A nanobody against a bacterial DUF4440 domain-containing protein

A methionine in a surface loop marked this site on a bacterial DUF4440 domain-containing protein. Around it lay a helix bearing a tyrosine, strands with aliphatic side chains, and a proline-rich tail carrying a glutamate. All structures here were models, and effects on binding were predicted by evaluating their interfaces, not measured.

Target sequence: MRPTATSALTLLAASTIMGCTTPQIDVAAEAEAVRARSEEVVAAEAAFDVEASAAFWADDAINQGAGMPQIQGKEAILELYRQYFESGMLKEFSGSTSHVEVSAAGDFAYEYGVNRFVIAGPQGDLLDMGKYLAVWKKIDGEWFIAALAFSSDAPEPVPLEGQ

Starting nanobody: QVQLQESGGGLVQAGGSLRLSCAASGTTIIIFDMGWYRQAPGKERELVAGITSGGDTEYADSVKSRFTISRDNAKNTVYLQMNSLKPEDTAVYYCAAKLPFYKSYDYWGQGTQVTVSS

In silico complex, binder last:
């Protein structure tokens, strides 16, 4: 006499675990994005392009330049660019990014690097080598400067020629 | 490129007044700290009055309350009003502009002579 065993194995639901697409922050890619934006800022500044240079700043950004009061807001920073570039005092500008550190959330970064100014002086061109610390915020998918501080390596600029 | 030109010097009797002007060309002065310096024969150049880009002023003790520095950014000019002049105010007066971001390098005018007779 047969007992018919009914198989109870027909209920293996393939649980396709739908991977929750938790947004993955690629910190290295964000750091390269910040570096690329910083290079664009330097290019705009080196071209003495007032509007292009100002476009990289957040609306509420601050600038802490050596030897001057803090400048508050993108509009004031734009006016500082206009006055400085149009004065003819700055003859050359260059800079390079040394390091970028991005937050785990991918929305905040700091960057430091070096910069070089050639300035028209009363007895010839002057060289000012320096460094900066920039803070960046990601706003609506784009990186903007939130704060910048910079200072000279020496207490005074030196004659560009006569080394 | 940047040039500073002083004017308004001359000969004046003690107790008189003069107004010095410093006209800048080749740049706008709005971002500059500006100053007046003087040098009497045989003495070191000394600060007389300074005015920051923001309009804050400072004065040497010897001229305080008698001299007033002011700036007119629209005219690209800095002034020194000198009242109650004394023989010891006799000197060459120089206008100076301080480069933004720097402490030491200043642009200088050629100077204007002020002579106060007794």
């Amino acid at each position: 006499m047969r007992p018919t065993a009914t198989s109870a194995l027909t209920l293996l639901a393939a649980s396709t675990i739908m991977g929750c697409t938790t947004p993955q922050i690629d910190v290295a890619a964000e750091a390269e994005a910040v570096r690329a934006r910083s290079e664009e800022v330097v290019a705009a500044e080196a071209a003495f392009d007032v509007e292009a240079s100002a476009a990289f700043w957040a609306d509420d950004a601050i600038n802490q330049g050596a030897g001057m009061p803090q400048i508050q807001g993108k509009e004031a920073i734009l006016e500082l660019y206009r006055q400085y570039f149009e004065s003819g005092m700055l003859k050359e500008f260059s800079g390079s990014t040394s390091h970028v550190e991005v937050s785990a959330a991918g929305d905040f970064a700091y960057e430091y690097g070096v910069n070089r100014f050639v300035i028209a002086g009363p007895q010839g061109d002057l060289l000012d080598m320096g460094k900066y610390l920039a803070v960046w915020k990601k706003i609506d998918g784009e990186w903007f400067i939130a704060a910048l501080a910079f200072s000279s390596d020496a207490p005074e600029p030196v004659p560009l020629e006569g080394q | 490129q940047v040039q500073l030109q002083e004017s308004g010097g001359g000969l004046v009797q003690a107790g008189g007044s003069l107004r010095l002007s410093c006209a800048a060309s080749g740049t706008t002065i709005i971002i500059f700290d500006m100053g007046w310096y003087r040098q009497a024969p045989g003495k070191e150049r000394e600060l007389v009055a300074g005015i920051t880009s923001g309009g804050d002023t400072e004065y040497a003790d010897s001229v305080k309350s008698r001299f007033t520095i002011s700036r007119d950014n629209a005219k690209n000019t800095v002034y020194l009003q000198m009242n109650s002049l004394k023989p010891e105010d006799t000197a060459v007066y120089y206008c100076a502009a301080k480069l933004p971001f720097y402490k030491s390098y200043d642009y200088w005018g050629q100077g204007t002579q002020v002579t106060v007779s007794s």

Residues are numbered sequentially along each chain, not by an antibody scheme. The nanobody engaged the target through CDR1, which lay against the helix, and CDR3, which spread over the strands, loops and tail. Each design was compared with its parent, the best design up to that point.

Tyr105→Asp, in CDR3, was disfavored by the calculation. The tyrosine had rested on target Leu126 and Pro157 and hydrogen-bonded to the Pro157 backbone. The variant could not be placed reliably, but a short carboxylate would be a poor cover for such nonpolar surface.

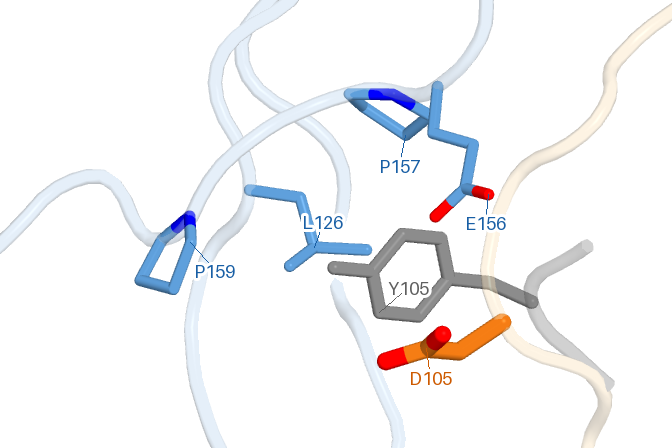
Tyr105→Asp laid onto the parent's pose near target Leu126, Glu156 and Pro157, with the old side chain gray, the new one orange and target residues blue. Here and below, any dashes link polar atoms that lie close in one sampled model; the text follows the consensus of the predictions, so the two can differ.

Phe101→Asp, also in CDR3, was predicted to be harmful. The ring had nestled among target Gly65, Ala66, Met68, Tyr84 and Phe150. No dependable pose emerged with aspartate, which would presumably have to shed water to enter this hydrophobic hollow.

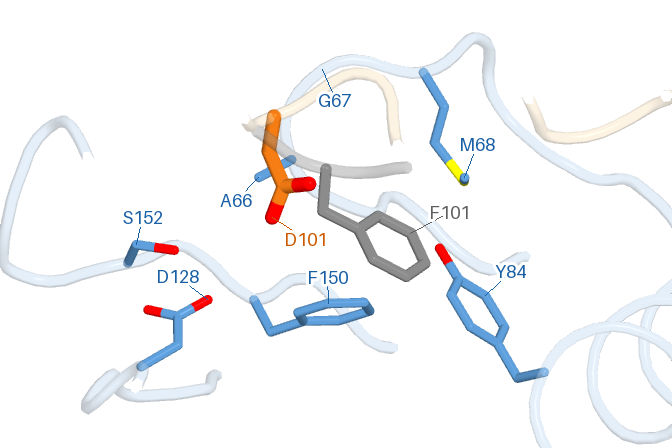
Phe101→Asp with target Ala66, Met68, Tyr84 and Phe150.

The calculation disfavored Ile31→Thr in CDR1. Isoleucine had leaned on Gln83 and Tyr84 of the target helix, whereas the variant's placement was uncertain. Threonine keeps the branched shape but is smaller and more polar, so lost nonpolar contact was a likely cause.

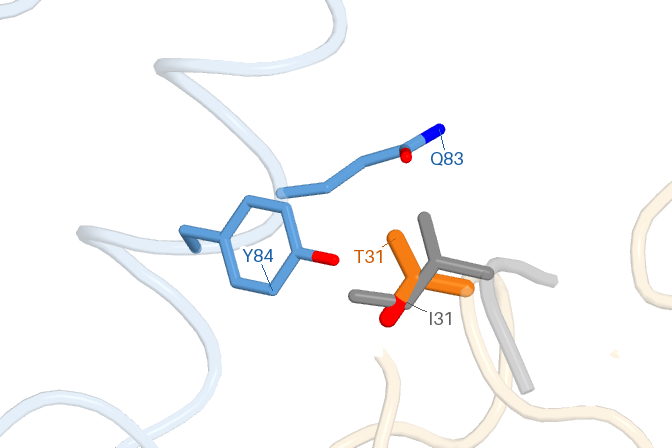
Ile31→Thr beside target Gln83 and Tyr84.

For the neighboring Phe32→Gly, the prediction was harmful. The ring had only grazed target Met89, too little to account readily for the result, and the variant had no settled pose. Glycine may have loosened CDR1 by removing bulk and freeing the backbone.

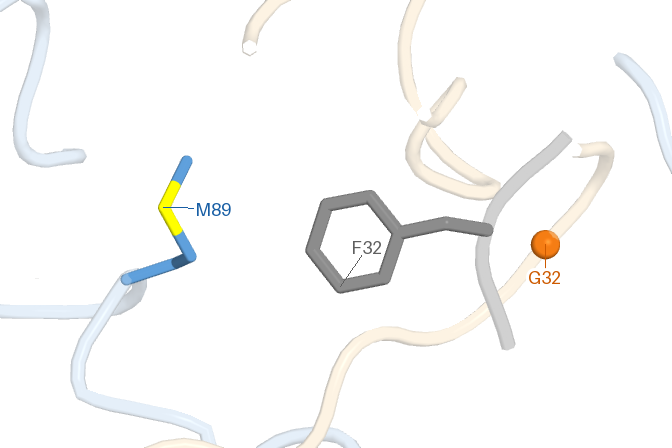
Phe32→Gly near target Met89.

Ser104→Val, in CDR3, was disfavored. Serine had sat against target Glu156 and formed a hydrogen bond with it. Valine has no hydroxyl to offer a carboxylate, and the model found no convincing arrangement for this design.

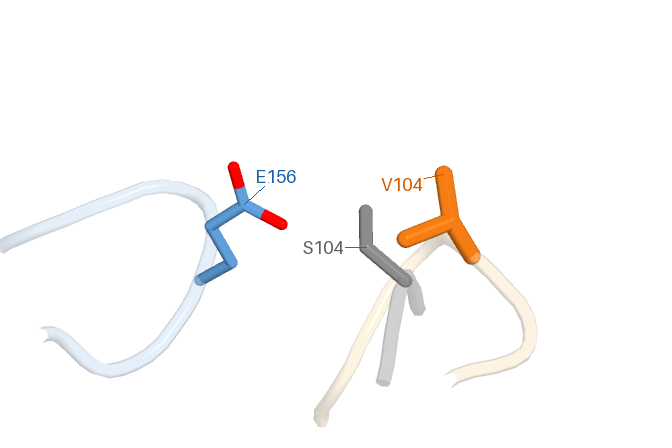
Ser104→Val beside target Glu156.

Ser104→Thr was predicted to be harmful as well, and again the pose was unresolved. Because threonine retains a hydroxyl, hydrogen-bonding ability alone could not explain the preference for serine. The branch shared by threonine and valine may have crowded target Glu156 or strained the loop.

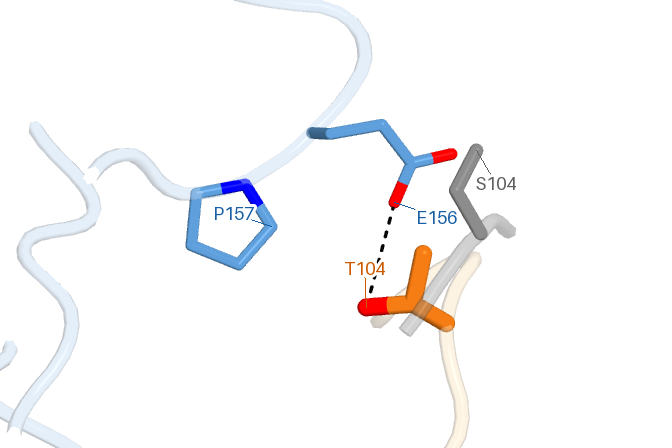
Ser104→Thr with target Glu156 and Pro157.

With Ser104→Glu, the calculation again disfavored the change. No reliable pose was obtained, but a longer, acidic side chain would be expected to repel target Glu156. Together, these replacements suggested that the position needed something both small and able to donate a hydrogen bond.

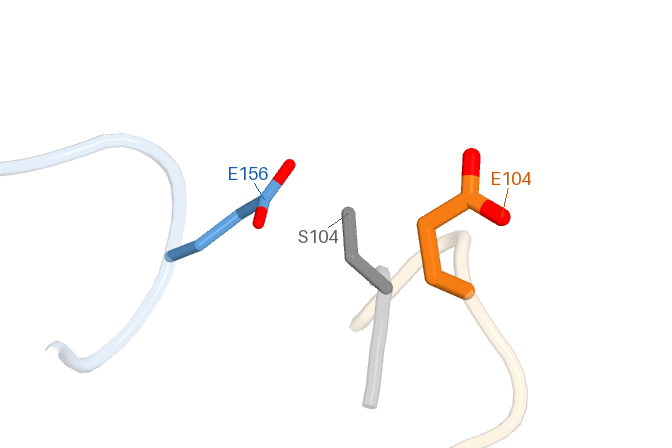
Ser104→Glu laid onto the parent's pose beside target Glu156.

Tyr107→His, at the end of CDR3, was predicted to be harmful. Tyrosine had covered target Met89, Gly121 and Pro122 and hydrogen-bonded to the backbone of Ala120. The variant's contacts could not be established; the smaller, more polar imidazole probably covered this patch less well.

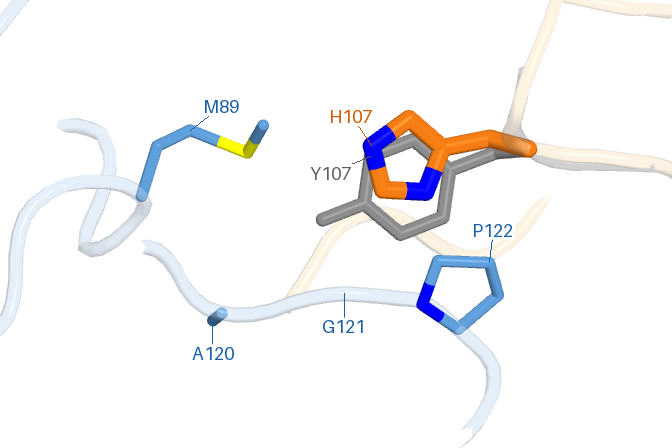
Tyr107→His laid onto the parent's pose among target Met89, Ala120, Gly121 and Pro122.

Pro100→Glu, in CDR3, was favored by the calculation and became the new parent. Proline had made no consistent target contact, and glutamate merely brushed target Gly67. Elsewhere, binder Thr27 left Ser87 for Met89, Ile31 also reached Met89, and Phe101 gained contact with Gly67. The benefit therefore seemed indirect, perhaps arising because removal of proline's backbone constraint let the loops settle differently.

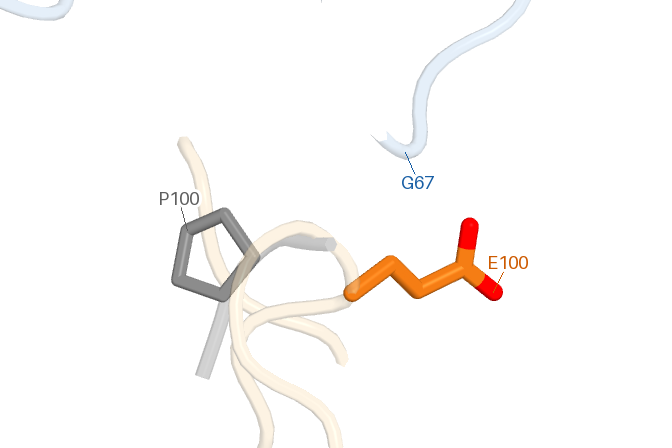
Pro100→Glu near target Gly67, with the earlier binder laid onto the new pose.

Glu100→Phe was disfavored. The ring found new packing on target Met68 and Leu80, but binder Ile31 lost Met89, Ser104 lost its packing on Glu156, and Tyr105 lost Pro122. Accommodating the ring apparently disturbed both loops, showing how a local gain can cost more elsewhere.

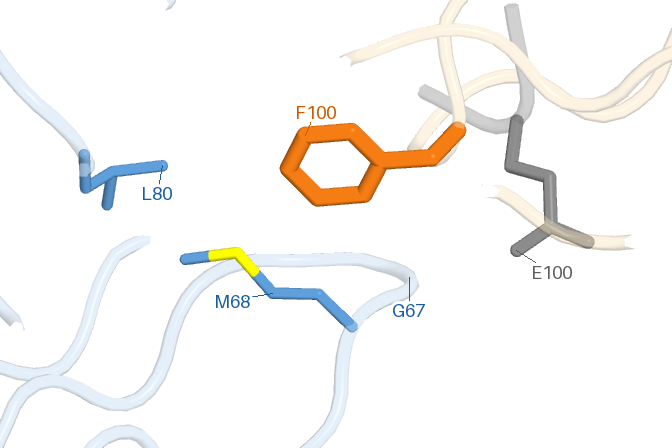
Glu100→Phe with target Gly67, Met68 and Leu80.

Tyr107→Arg was predicted to be very harmful. The parent's tyrosine lay on target Gly121 and Pro122 and bonded to the Ala120 backbone, while the variant had no trustworthy pose. As with histidine, a more polar side chain seemed ill suited to this uncharged patch, and arginine also lacked a ring.

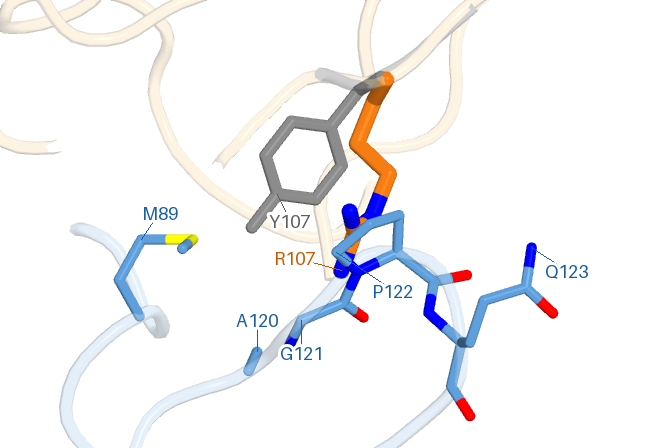
Tyr107→Arg laid onto the parent's pose near target Met89, Ala120, Gly121 and Pro122.

The calculation strongly disfavored Tyr102→Arg in CDR3. Tyrosine had packed against target Ile119, Asp128 and Pro157, with a hydrogen bond to Asp128. Arginine might in principle have paired with that aspartate, but no secure pose resulted. The nonpolar surroundings may have tolerated its charge poorly.

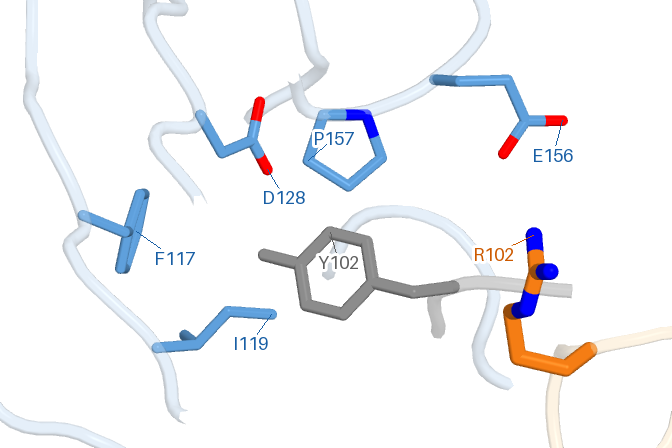
Tyr102→Arg laid onto the parent's pose near target Ile119, Asp128 and Pro157.

Tyr102→Leu was predicted to be helpful and was carried forward alongside Glu100. Leucine gave up target Ile119 and Asp128, including the hydrogen bond, but kept Pro157 and added Leu126. Taken with the arginine result, this suggested that hydrophobic fit mattered more here than a polar partner for Asp128.

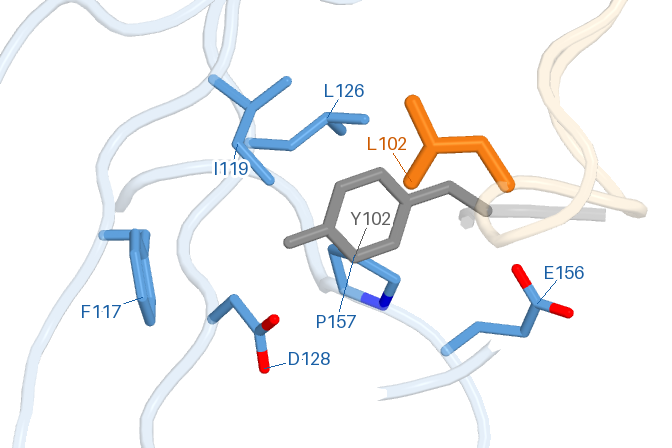
Tyr102→Leu among target Ile119, Leu126, Asp128 and Pro157.

Asp106→Ser, in CDR3, was strongly disfavored. Serine packed on target Pro122, which aspartate had only skimmed, and binder Glu100 gained contact with Met68 and a hydrogen bond to Tyr84. However, binder Tyr105 came away from Pro122 and Leu126, and Thr28 lost a backbone hydrogen bond with Ser87. Aspartate may thus have helped to hold CDR3 in shape.

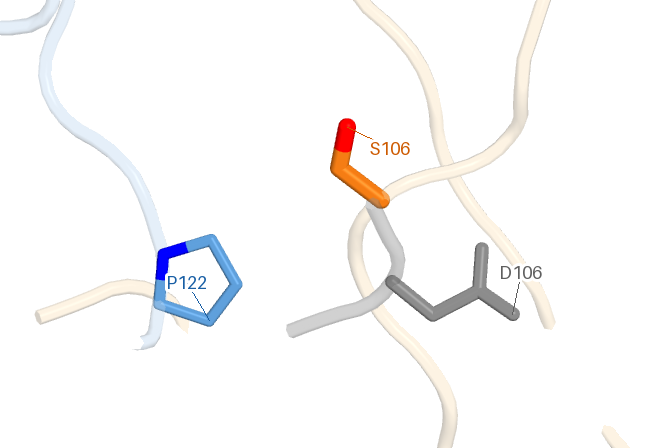
Asp106→Ser beside target Pro122.

The calculation favored Tyr107→Trp, which joined Glu100 and Leu102 in the parent. Tryptophan kept the packing on target Met89, Gly121 and Pro122 without the hydrogen bond to Ala120. In CDR1, Thr27 lost Met89, and Thr28 lost its packing and backbone bond with Ser87. The broad indole presumably covered the patch well enough to outweigh these losses, consistent with the poorer predictions for histidine and arginine.

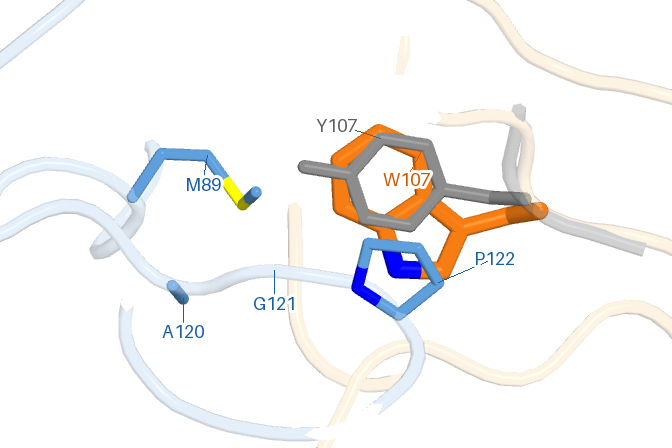
Tyr107→Trp with target Met89, Ala120, Gly121 and Pro122.

Thr28→Ala, in CDR1, was predicted to be harmful. Threonine had lightly touched target Gln83 and Ser87, and alanine retained only a faint contact with Ser87. So small a difference did not clearly explain the outcome.

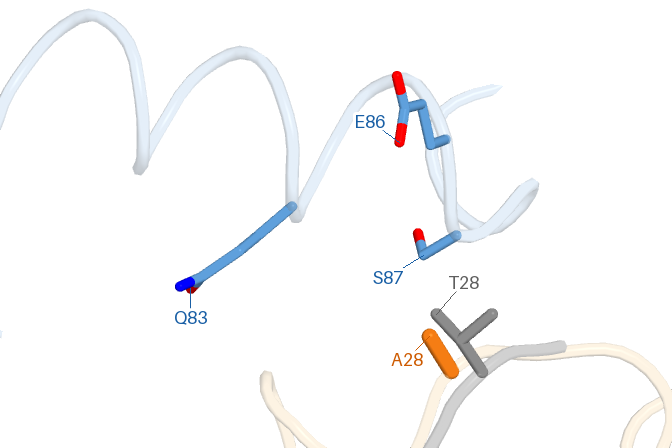
Thr28→Ala near target Gln83, Glu86 and Ser87.

For Lys103→Tyr, in CDR3, the prediction was very harmful. The lysine's backbone had hydrogen-bonded to target Glu156; with tyrosine, that bond gave way to packing on Pro157. The ring may have displaced the backbone, and the change also removed a positive charge from an acidic neighborhood.

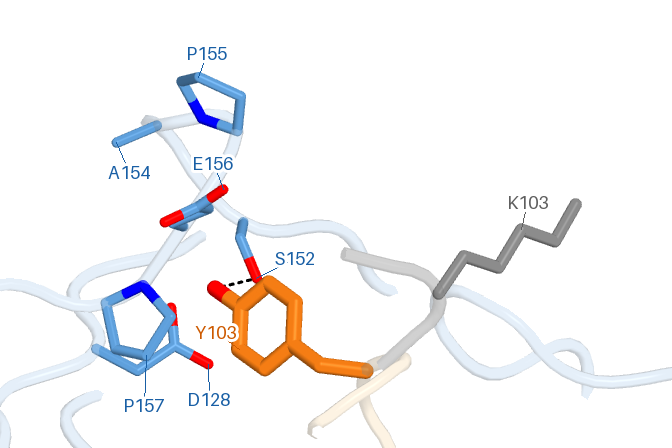
Lys103→Tyr near target Asp128, Glu156 and Pro157, with the earlier binder laid onto the new pose.

Phe101→Leu was disfavored by the calculation. In this parent, phenylalanine packed on target Tyr84 and Ile119, whereas leucine reached only Ala66. Since both aspartate and leucine fell short, the hollow seemed to require the size or flatness of a ring as well as hydrophobicity.

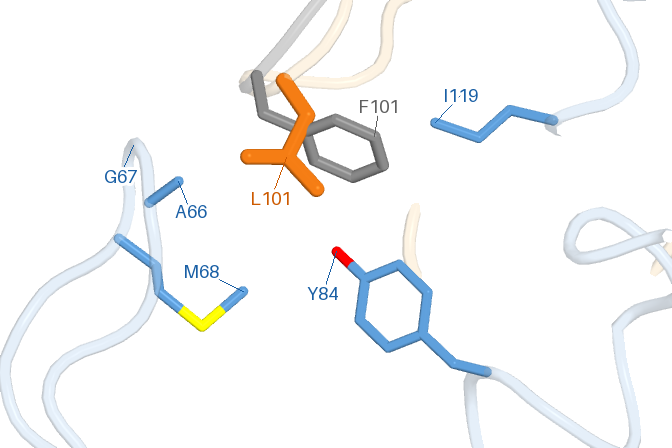
Phe101→Leu with target Ala66, Tyr84 and Ile119.

The best design overall carried Pro100→Glu + Tyr102→Leu + Tyr107→Trp. The calculation favored it strongly over the starting nanobody, and its interface was modelled with confidence.

Final nanobody: QVQLQESGGGLVQAGGSLRLSCAASGTTIIIFDMGWYRQAPGKERELVAGITSGGDTEYADSVKSRFTISRDNAKNTVYLQMNSLKPEDTAVYYCAAKLEFLKSYDWWGQGTQVTVSS

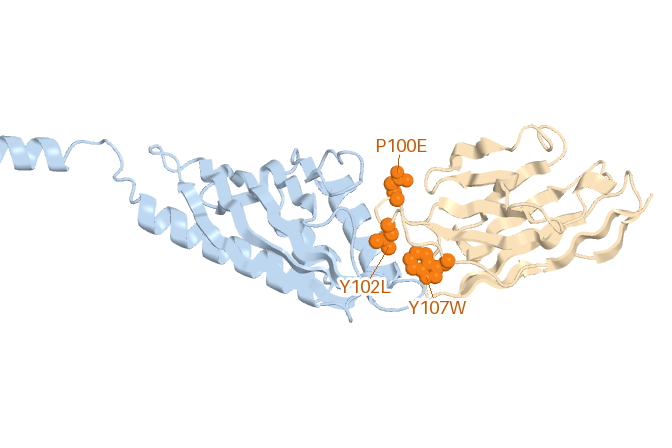
The whole final complex, with the target pale blue, the binder pale orange and side chains that differ from the start as orange spheres.

The predictions favored a binder that covered the target's nonpolar patches with well-matched side chains. In CDR3, this meant phenylalanine at 101 against target Tyr84 and Ile119, leucine at 102 against Leu126 and Pro157, tyrosine at 105 across Pro122 and Leu126 with a bond to the Pro157 backbone, and tryptophan at 107 over Met89, Gly121 and Pro122. Binder Ile31 supplied nonpolar contact with the helix and, with Val2 and Phe32, surrounded target Met89. The main polar anchor was target Glu156, held by the backbones of binder Lys103 and Ser104 and by the small serine side chain.

The calculation also favored glutamate over proline or phenylalanine at binder position 100, and the retention of Thr28 and Asp106, although these residues made little direct contact. It disfavored charged replacements at 101, 102, 105 and 107, smaller side chains at 31, 32, 101 and 107, a tyrosine at 103, and branched or acidic residues at 104. New contacts were predicted to be a poor bargain when they came at the expense of the hold on target Glu156 or the packing of binder Tyr105.